Replacements in a minibinder against a Rhodocyclales SH3b domain

The surface covered by the binder was a long stretch of strands and loops on an SH3b domain-containing protein from Rhodocyclales, where nonpolar side chains lay among arginines and glutamates. The binder, 79 residues long, met it with several helices and their adjoining loops. All structures and binding effects described here were predicted by computation, and none was measured.

Target sequence: MKRLRRISLPRLATMLVALAGAAAGPAQAIEFRSLTEPAILYDAPSEQGRRLFILRPGTPVEVVVTLDKWIKVREPGGSLNWVERRVLANRRTVLVTAERASIRREAHDGAPLSFEATRNVVLGLVEPPSLGWAKVRHTDGLEGYVRVSEVWGL

Starting binder sequence: MPSRFRFKEFVKMMAEKLGIDPEVLEEYLRSPSFAAPFDAGKPSKDATEEEKRIKEAFHKFFEELDRELMRRLRREGRR

This is the structural model for those sequences.
């Protein structure tokens, strides 16, 4: 008689609970990093994988899977690809997605402009977003507040 | 200006700028010298002279791209 006594219910429950716990923890924190160098996007976590694209230095990416030497990232265009772990840094950046983003001296719509940035400009993240605005700085030293809806990487 | 470059097109463009065989450039792109940290802007101490030249050309290309984007913004923003 084929009875399922060999697979105990506690083991199945434990595995499901562990999986649910892991999913809950990572789902709360979206992990963004940036690229230290021009980075090759691969279709597989291998040096023998197909090389698809090169991303600019500083490009923000979302970390989705971490292996020993390979990281699966979501790039600003939305695709999932592999990069080598050695090109990632903890420094946070954002990429301008608006055709023209207004970077303001204060975090509100009436504030004077500090500068403007076109699509695909990379900006360092100086302060995390608050109330729909994030403080950013360009490598030339200009800084200000940008609407979170005008950038990618938050 | 694009946020990413198609790999084969980028290799062809940079190889022409550098005056080297595209296959040589592709081999450099597999090396540790290519993945060296950006903020120093310098090749690793173990890099060959050609690897150093390629690394410097890549950094120069992307630095010029960033400056061009910001220069256009400042001129347009004045209007």
């Amino acid at each position: 008689m084929k009875r399922l006594r060999r697979i105990s219910l506690p083991r199945l429950a434990t595995m499901l609970v562990a999986l649910a716990g892991a999913a809950a923890g990572p789902a709360q924190a979206i992990e963004f990093r940036s690229l230290t160098e021009p980075a090759i996007l691969y279709d597989a976590p291998s040096e023998q994988g197909r090389r698809l694209f090169i991303l600019r230095p500083g490009t923000p990416v979302e970390v989705v899977v971490t292996l020993d030497k390979w990281i699966k990232v979501r790039e600003p265009g939305g695709s999932l690809n592999w990069v080598e772990r050695r090109v990632l840094a903890n420094r946070r950046t954002v990429l301008v997605t608006a055709e023209r983003a207004s970077i303001r001296r204060e975090a509100h719509d009436g504030a004077p402009l500090s500068f403007e940035a076109t699509r695909n400009v990379v900006l360092g993240l100086v302060e995390p977003p608050s109330l729909g605005w994030a403080k950013v700085r360009h490598t030339d030293g200009l800084e200000g507040y940008v609407r979170v809806s005008e950038v990618w990487g938050l | 200006m694009p946020s990413r470059f198609r790999f084969k097109e980028f290799v062809k463009m940079m190889a022409e700028k550098l005056g080297i065989d595209p296959e040589v450039l592709e081999e450099y792109l597999r090396s540790p010298s290519f993945a060296a940290p950006f903020d120093a802007g310098k090749p690793s101490k173990d890099a060959t002279e050609e690897e150093k030249r390629i690394k410097e050309a890549f950094h120069k290309f992307f630095e010029e791209l960033d400056r061009e984007l910001m220069r256009r913004l400042r001129r347009e923003g004045r209007r």

Each design was made from the baseline, the best binder up to that point, and compared with it. Replacements were always in the binder, and the target's residues are marked as such.

The first design had lysine in place of both Phe10, which rested on target Ile54, and Leu65, which lay against target Arg56. Computed binding went down sharply, and no reliable pose emerged. Both replacements put charge where nonpolar groups had packed, and Lys65 may also have been repelled by the arginine.

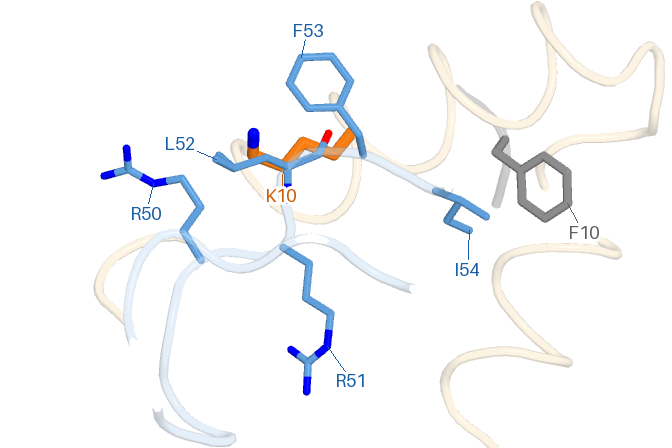
Lysine (orange) in place of Phe10 (gray), overlaid on the earlier pose, with target residues Arg50 to Ile54 in blue. In every panel, a dashed line is a polar contact in that particular model; the text counts only contacts that most of the models share.

Next came glycine in place of Met1, whose backbone hydrogen-bonded to target Asn120, and histidine in place of Phe62, which packed against target Pro38, Arg56 and Pro57. The design ranked far lower and could not be placed with confidence. Since glycine retains a backbone, the smaller, more polar ring between the prolines was the likelier cause.

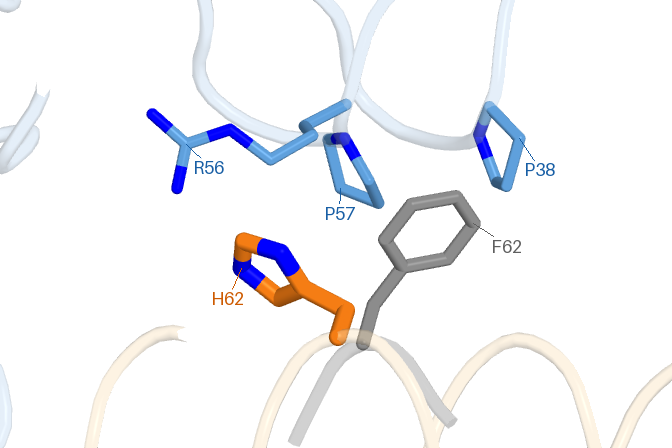
Histidine in place of Phe62, with target Pro38, Arg56 and Pro57.

Isoleucine in place of Ala35, which touched target Arg86, was paired with glutamine in place of Ala36, which grazed target Glu37. Computed binding was essentially unchanged. Ile35 packed against target Ile40, Gln36 stayed peripheral, and the binder's Phe38 lost a backbone hydrogen bond to target Glu37. Gains and losses may have cancelled.

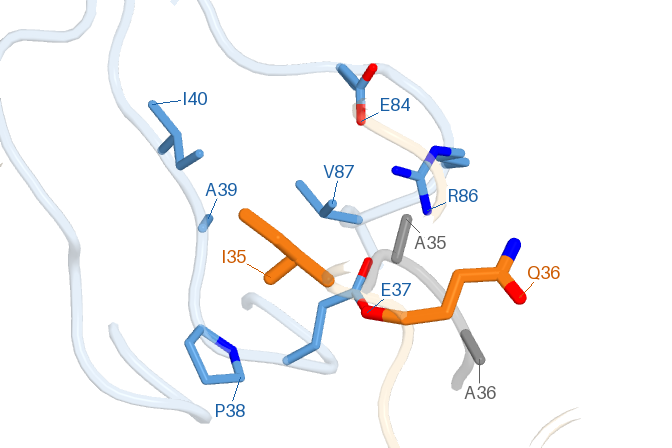
Isoleucine in place of Ala35 and glutamine in place of Ala36, near target Glu37, Ile40 and Arg86.

The fourth design put asparagine in place of Ala36 and threonine in place of Pro37. Both old residues skimmed target Glu37, and the proline also brushed target Thr36. The ranking held level. Neither new side chain made a lasting contact, suggesting that these positions contributed little directly.

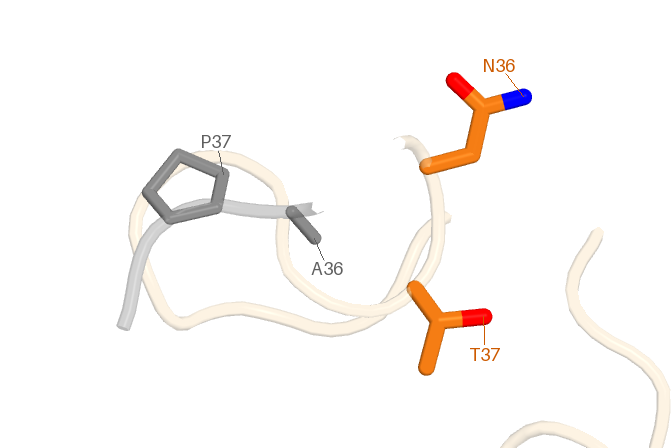
Asparagine in place of Ala36 and threonine in place of Pro37, with no target residue near enough to draw.

Proline in place of Leu29, a helical residue just touching target Ile40, accompanied asparagine in place of Phe62, the ring against target Pro38, Arg56 and Pro57. The modelled interaction became much weaker, with no dependable pose. Proline could have disturbed the helix, while asparagine offered little nonpolar surface to the target's prolines.

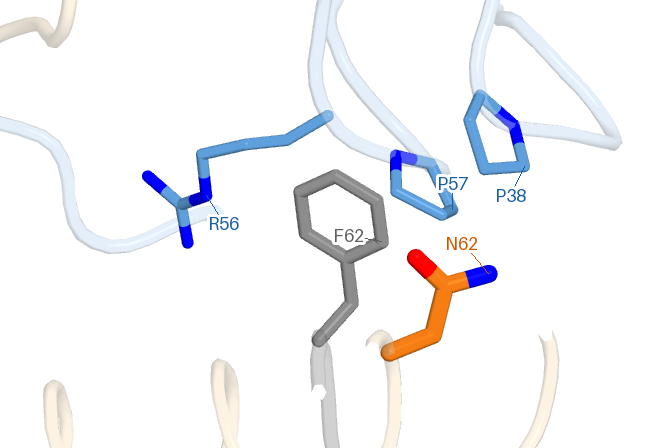
Asparagine in place of Phe62, overlaid on the earlier pose, with target Pro38, Arg56 and Pro57.

The sixth design carried tyrosine in place of Ser31, which barely reached target Arg86, and isoleucine in place of Pro37, at the fringe of target Thr36 and Glu37. Computed binding went up, and this became the baseline. Tyr31 packed against target Arg86, while Ile37 made no steady contact. The binder's Glu26 and Leu29 gained backbone hydrogen bonds with target Arg51, although bonds to target Glu37 were lost. An aromatic ring suits arginine's flat, charged end, so the tyrosine probably helped, though it was not tested alone.

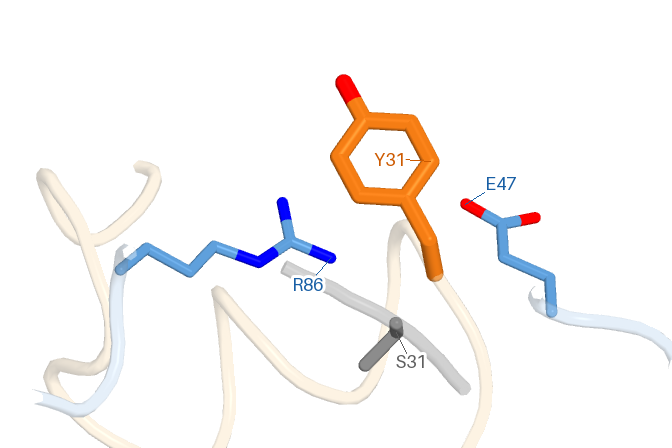
Tyrosine in place of Ser31, with target Glu47 and Arg86.

Isoleucine in place of Phe5 was then combined with tryptophan in place of Phe7. The old residues bonded backbone to backbone with target Ile54 and Leu52, respectively, and Phe7 packed against target Ile40 and Arg51 through Ile54. The design ranked worse. The backbone pairing survived, but the binder's Glu26 lost its hydrogen bond and salt bridge to target Arg51, which the larger ring may have displaced.

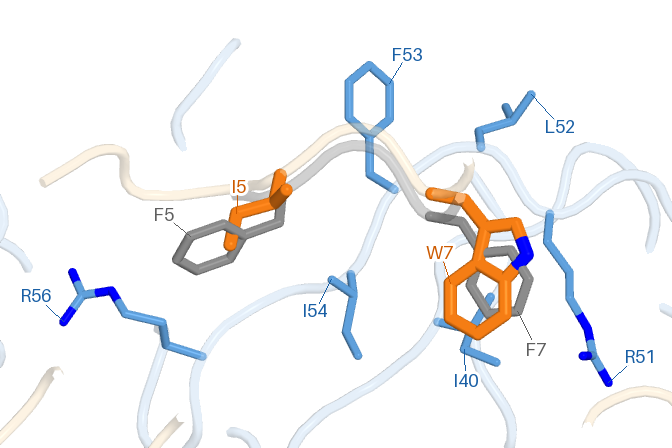
Tryptophan in place of Phe7 and isoleucine in place of Phe5, with target Ile40, Arg51 to Ile54, and Arg56.

Another design had glycine in place of that same closely packed Phe7, and serine in place of Arg30, which lay against target Arg51 and hydrogen-bonded to the backbone of target Glu47. It was computed to be strongly unfavorable, and its pose was uncertain. Removing the ring presumably emptied a central contact, while serine lacked arginine's reach.

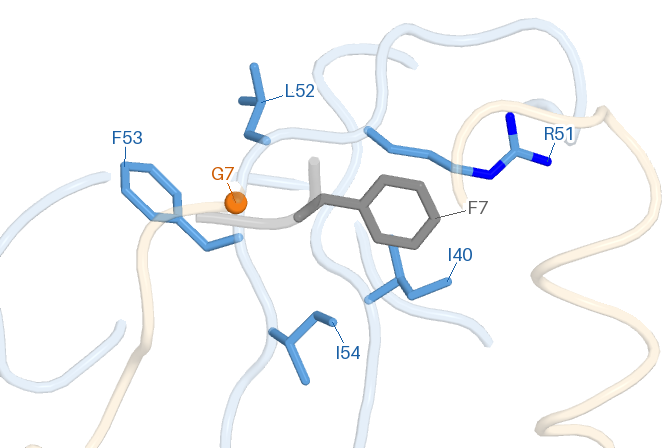
Glycine in place of Phe7, with target Ile40 and Arg51 to Ile54.

The ninth design put proline in place of Asp39, which grazed target Glu37, and tyrosine in place of Phe62, against target Pro38, Arg56 and Pro57. The modelled interaction grew stronger, and both replacements entered the baseline. Tyr62 kept the same partners and Pro39 remained peripheral, but the binder's Tyr31 now also packed against target Glu47 and Glu84, hydrogen-bonding to the latter. Proline may have steadied the loop or relieved repulsion between acids.

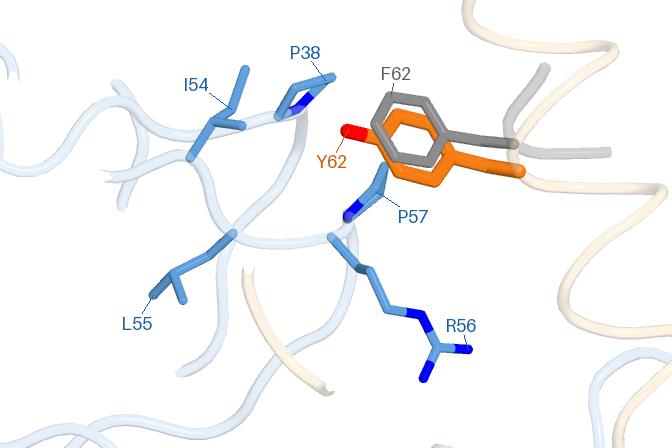
Tyrosine in place of Phe62, with target Pro38 and Ile54 to Pro57.

Glutamine in place of Arg30, the neighbor of target Glu47 and Arg51, came with threonine in place of Asp66, which hydrogen-bonded to target His138. This design ranked far lower, without a trustworthy pose. Either hydrogen bond may have mattered, and removing the like charge beside target Arg51 brought no evident rescue.

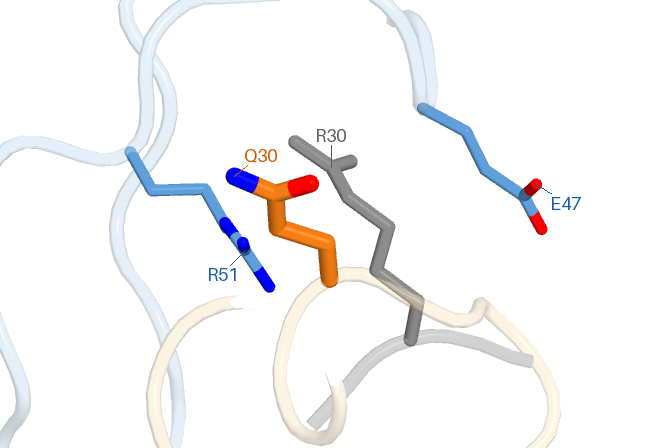
Glutamine in place of Arg30, overlaid on the earlier pose, with target Glu47 and Arg51.

The next pair was glutamate in place of Leu29, whose backbone bonded to target Arg51, and methionine in place of Leu73, which packed against target Arg100 and Glu116 through Thr118. Computed binding fell steeply. The binder shifted, bringing Met73 to target Val122 and His138 and breaking Glu26's links to target Arg51. Glu29 kept the backbone bond, so the leucine side chain may have been supporting the binder's own fold.

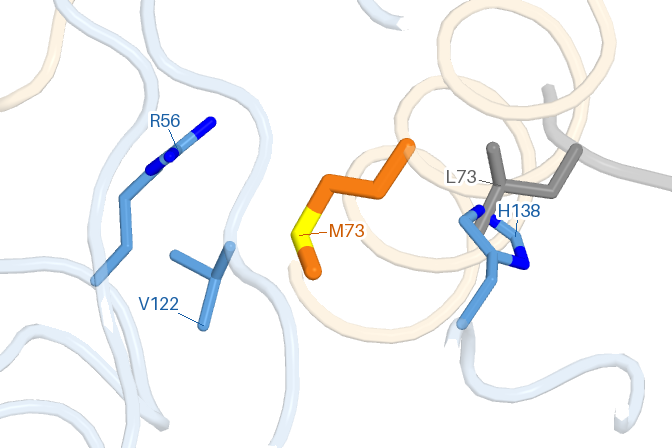
Methionine in place of Leu73, with the earlier binder overlaid on the new pose, near target Arg56, Val122 and His138.

Asparagine in place of Tyr31, which engaged target Glu47, Glu84 and Arg86, was tried with tyrosine in place of Glu76, which formed a salt bridge with target Arg100. The result ranked much worse. The pose moved, Asn31 held no steady contact, and Tyr76 lay along target Leu113 to Glu116. Its new packing and hydrogen bonds apparently could not repay what was lost.

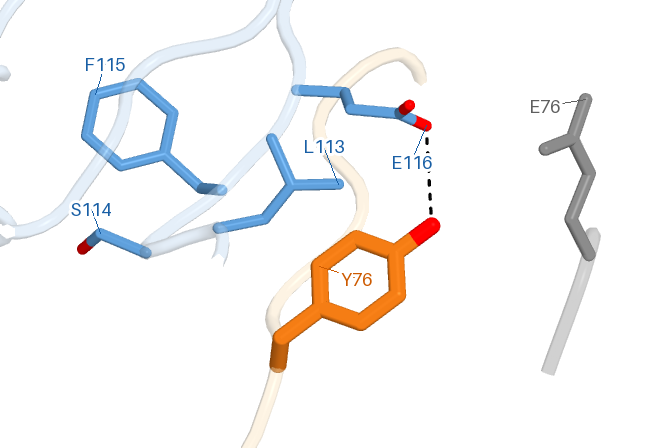
Tyrosine in place of Glu76, with the earlier binder overlaid on the new pose, along target Leu113 to Glu116.

The thirteenth design restored phenylalanine in place of Tyr62, against target Pro38, Arg56 and Pro57, and put methionine in place of Leu73, beside target Arg100 and Glu116 through Thr118. The modelled interaction stayed about the same. Phe62 kept those partners, and Met73 packed against target Glu116 and Ala117. This suggested that the hydroxyl at 62 was dispensable, and that Glu29 was the main liability in the earlier methionine design.

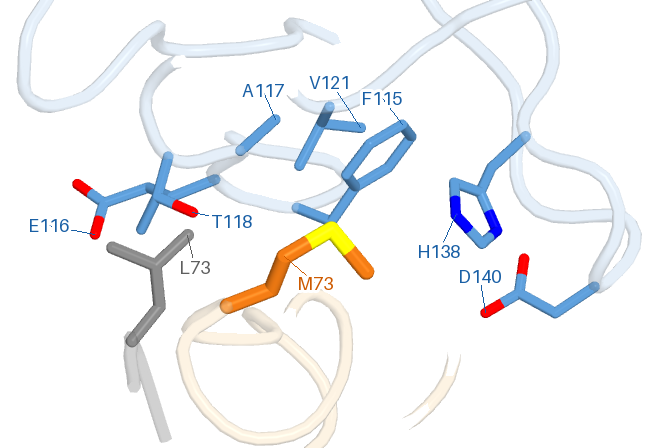
Methionine in place of Leu73, near target Phe115 to Thr118, Val121 and His138.

Glycine in place of Ala35, by now only brushing target Arg86, was joined by glutamate in place of Arg79, which had no stable target contact. The ranking scarcely moved. Gly35 still grazed the arginine and Glu79 remained free, which probably explained why even a charge reversal was tolerated.

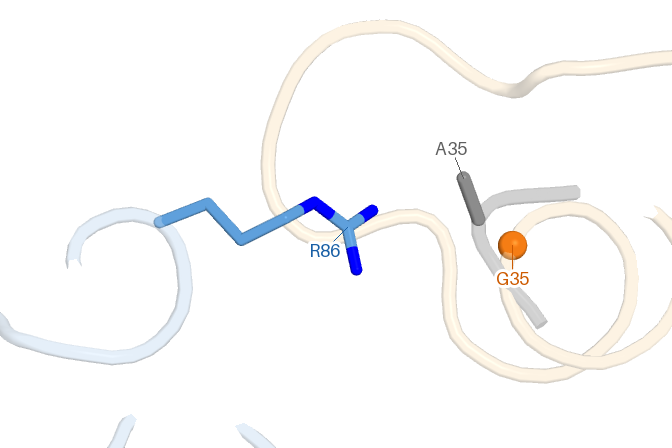
Glycine in place of Ala35, with target Arg86.

Tyrosine in place of Phe5, backbone-paired with target Ile54, was combined with tryptophan in place of Phe7, which packed against target Ile40 and Arg51 through Phe53. Computed binding went down a long way. Tyr5 added packing on target Ile54, but the binder's Glu26 again lost its hold on target Arg51. The recurrence cast suspicion on tryptophan, although position 5 had changed both times.

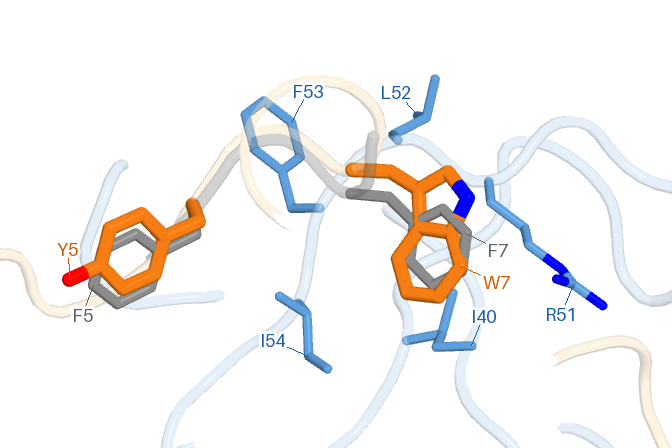
Tryptophan in place of Phe7 and tyrosine in place of Phe5, with target Ile40 and Arg51 to Ile54.

A further design had serine in place of Tyr31, the partner of target Glu47, Glu84 and Arg86, and aspartate in place of Glu76, the partner of target Arg100. The modelled interaction was far weaker. Ser31 only skimmed target Arg51, and Asp76 lost the salt bridge despite keeping the charge. Both side chains were probably too short.

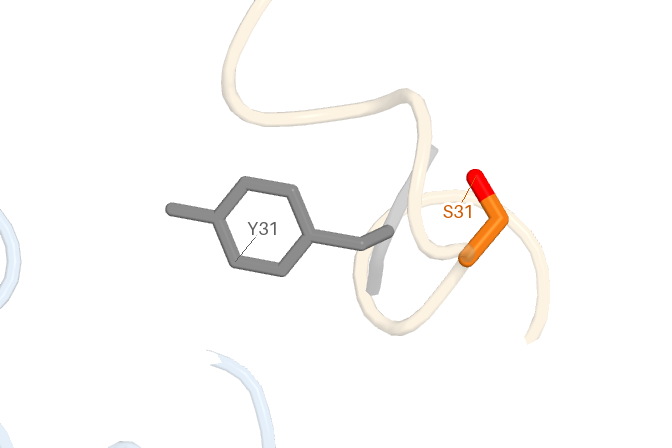
Serine in place of Tyr31, with the earlier binder overlaid on the new pose and no target residue near enough to draw.

Glycine in place of Leu29, backbone-bonded to target Arg51, was paired with tyrosine in place of Leu73, packed against target Arg100 and Glu116 through Thr118. The pair was computed to be highly unfavorable. Gly29 lost the bond, Tyr73 lay against target Phe115 and Glu116, and the binder's Phe34 left target Ile40. Glycine may have loosened the helix, or the ring may have fitted leucine's site poorly.

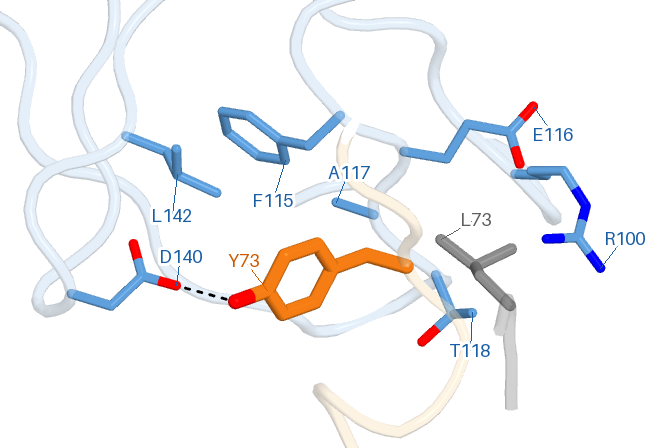
Tyrosine in place of Leu73, near target Arg100 and Phe115 to Thr118.

The ninth design remained the best overall. Carrying Tyr31, Ile37, Pro39 and Tyr62, it ranked far higher than the starting binder and had a confidently predicted interface.

Final binder sequence: MPSRFRFKEFVKMMAEKLGIDPEVLEEYLRYPSFAAIFPAGKPSKDATEEEKRIKEAFHKFYEELDRELMRRLRREGRR

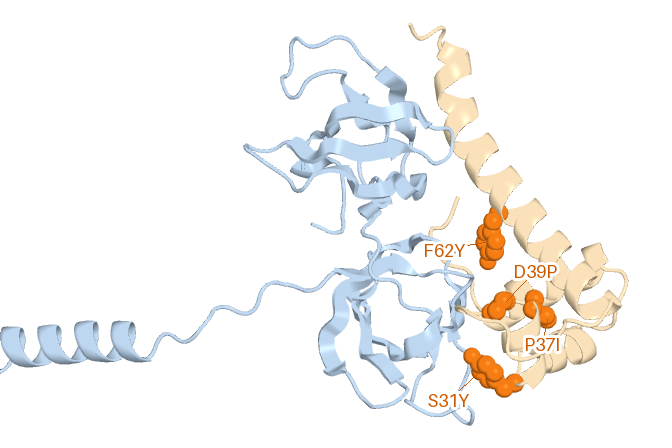
The final complex, with the target in pale blue, the binder in pale orange and the side chains changed from the start as orange spheres.

Because replacements came in pairs, preferences at single positions remained inferences. The predictions favored phenylalanine at binder position 7, beside backbone pairing with target Leu52 and Ile54; tyrosine at 31, against target Glu47, Glu84 and Arg86; and phenylalanine or tyrosine at 62, against target Pro38, Arg56 and Pro57. They favored keeping Glu26, Leu29 and Arg30 around target Arg51, nonpolar Phe10 and Leu65, and Asp66 beside target His138. Position 73 accepted leucine or methionine, and at 76 the predictions favored glutamate, long enough to reach target Arg100. Positions 35 to 37 and 79 appeared tolerant. The predictions argued against lysine at the nonpolar contacts, tryptophan or glycine at 7, and smaller polar side chains at 31 and 62.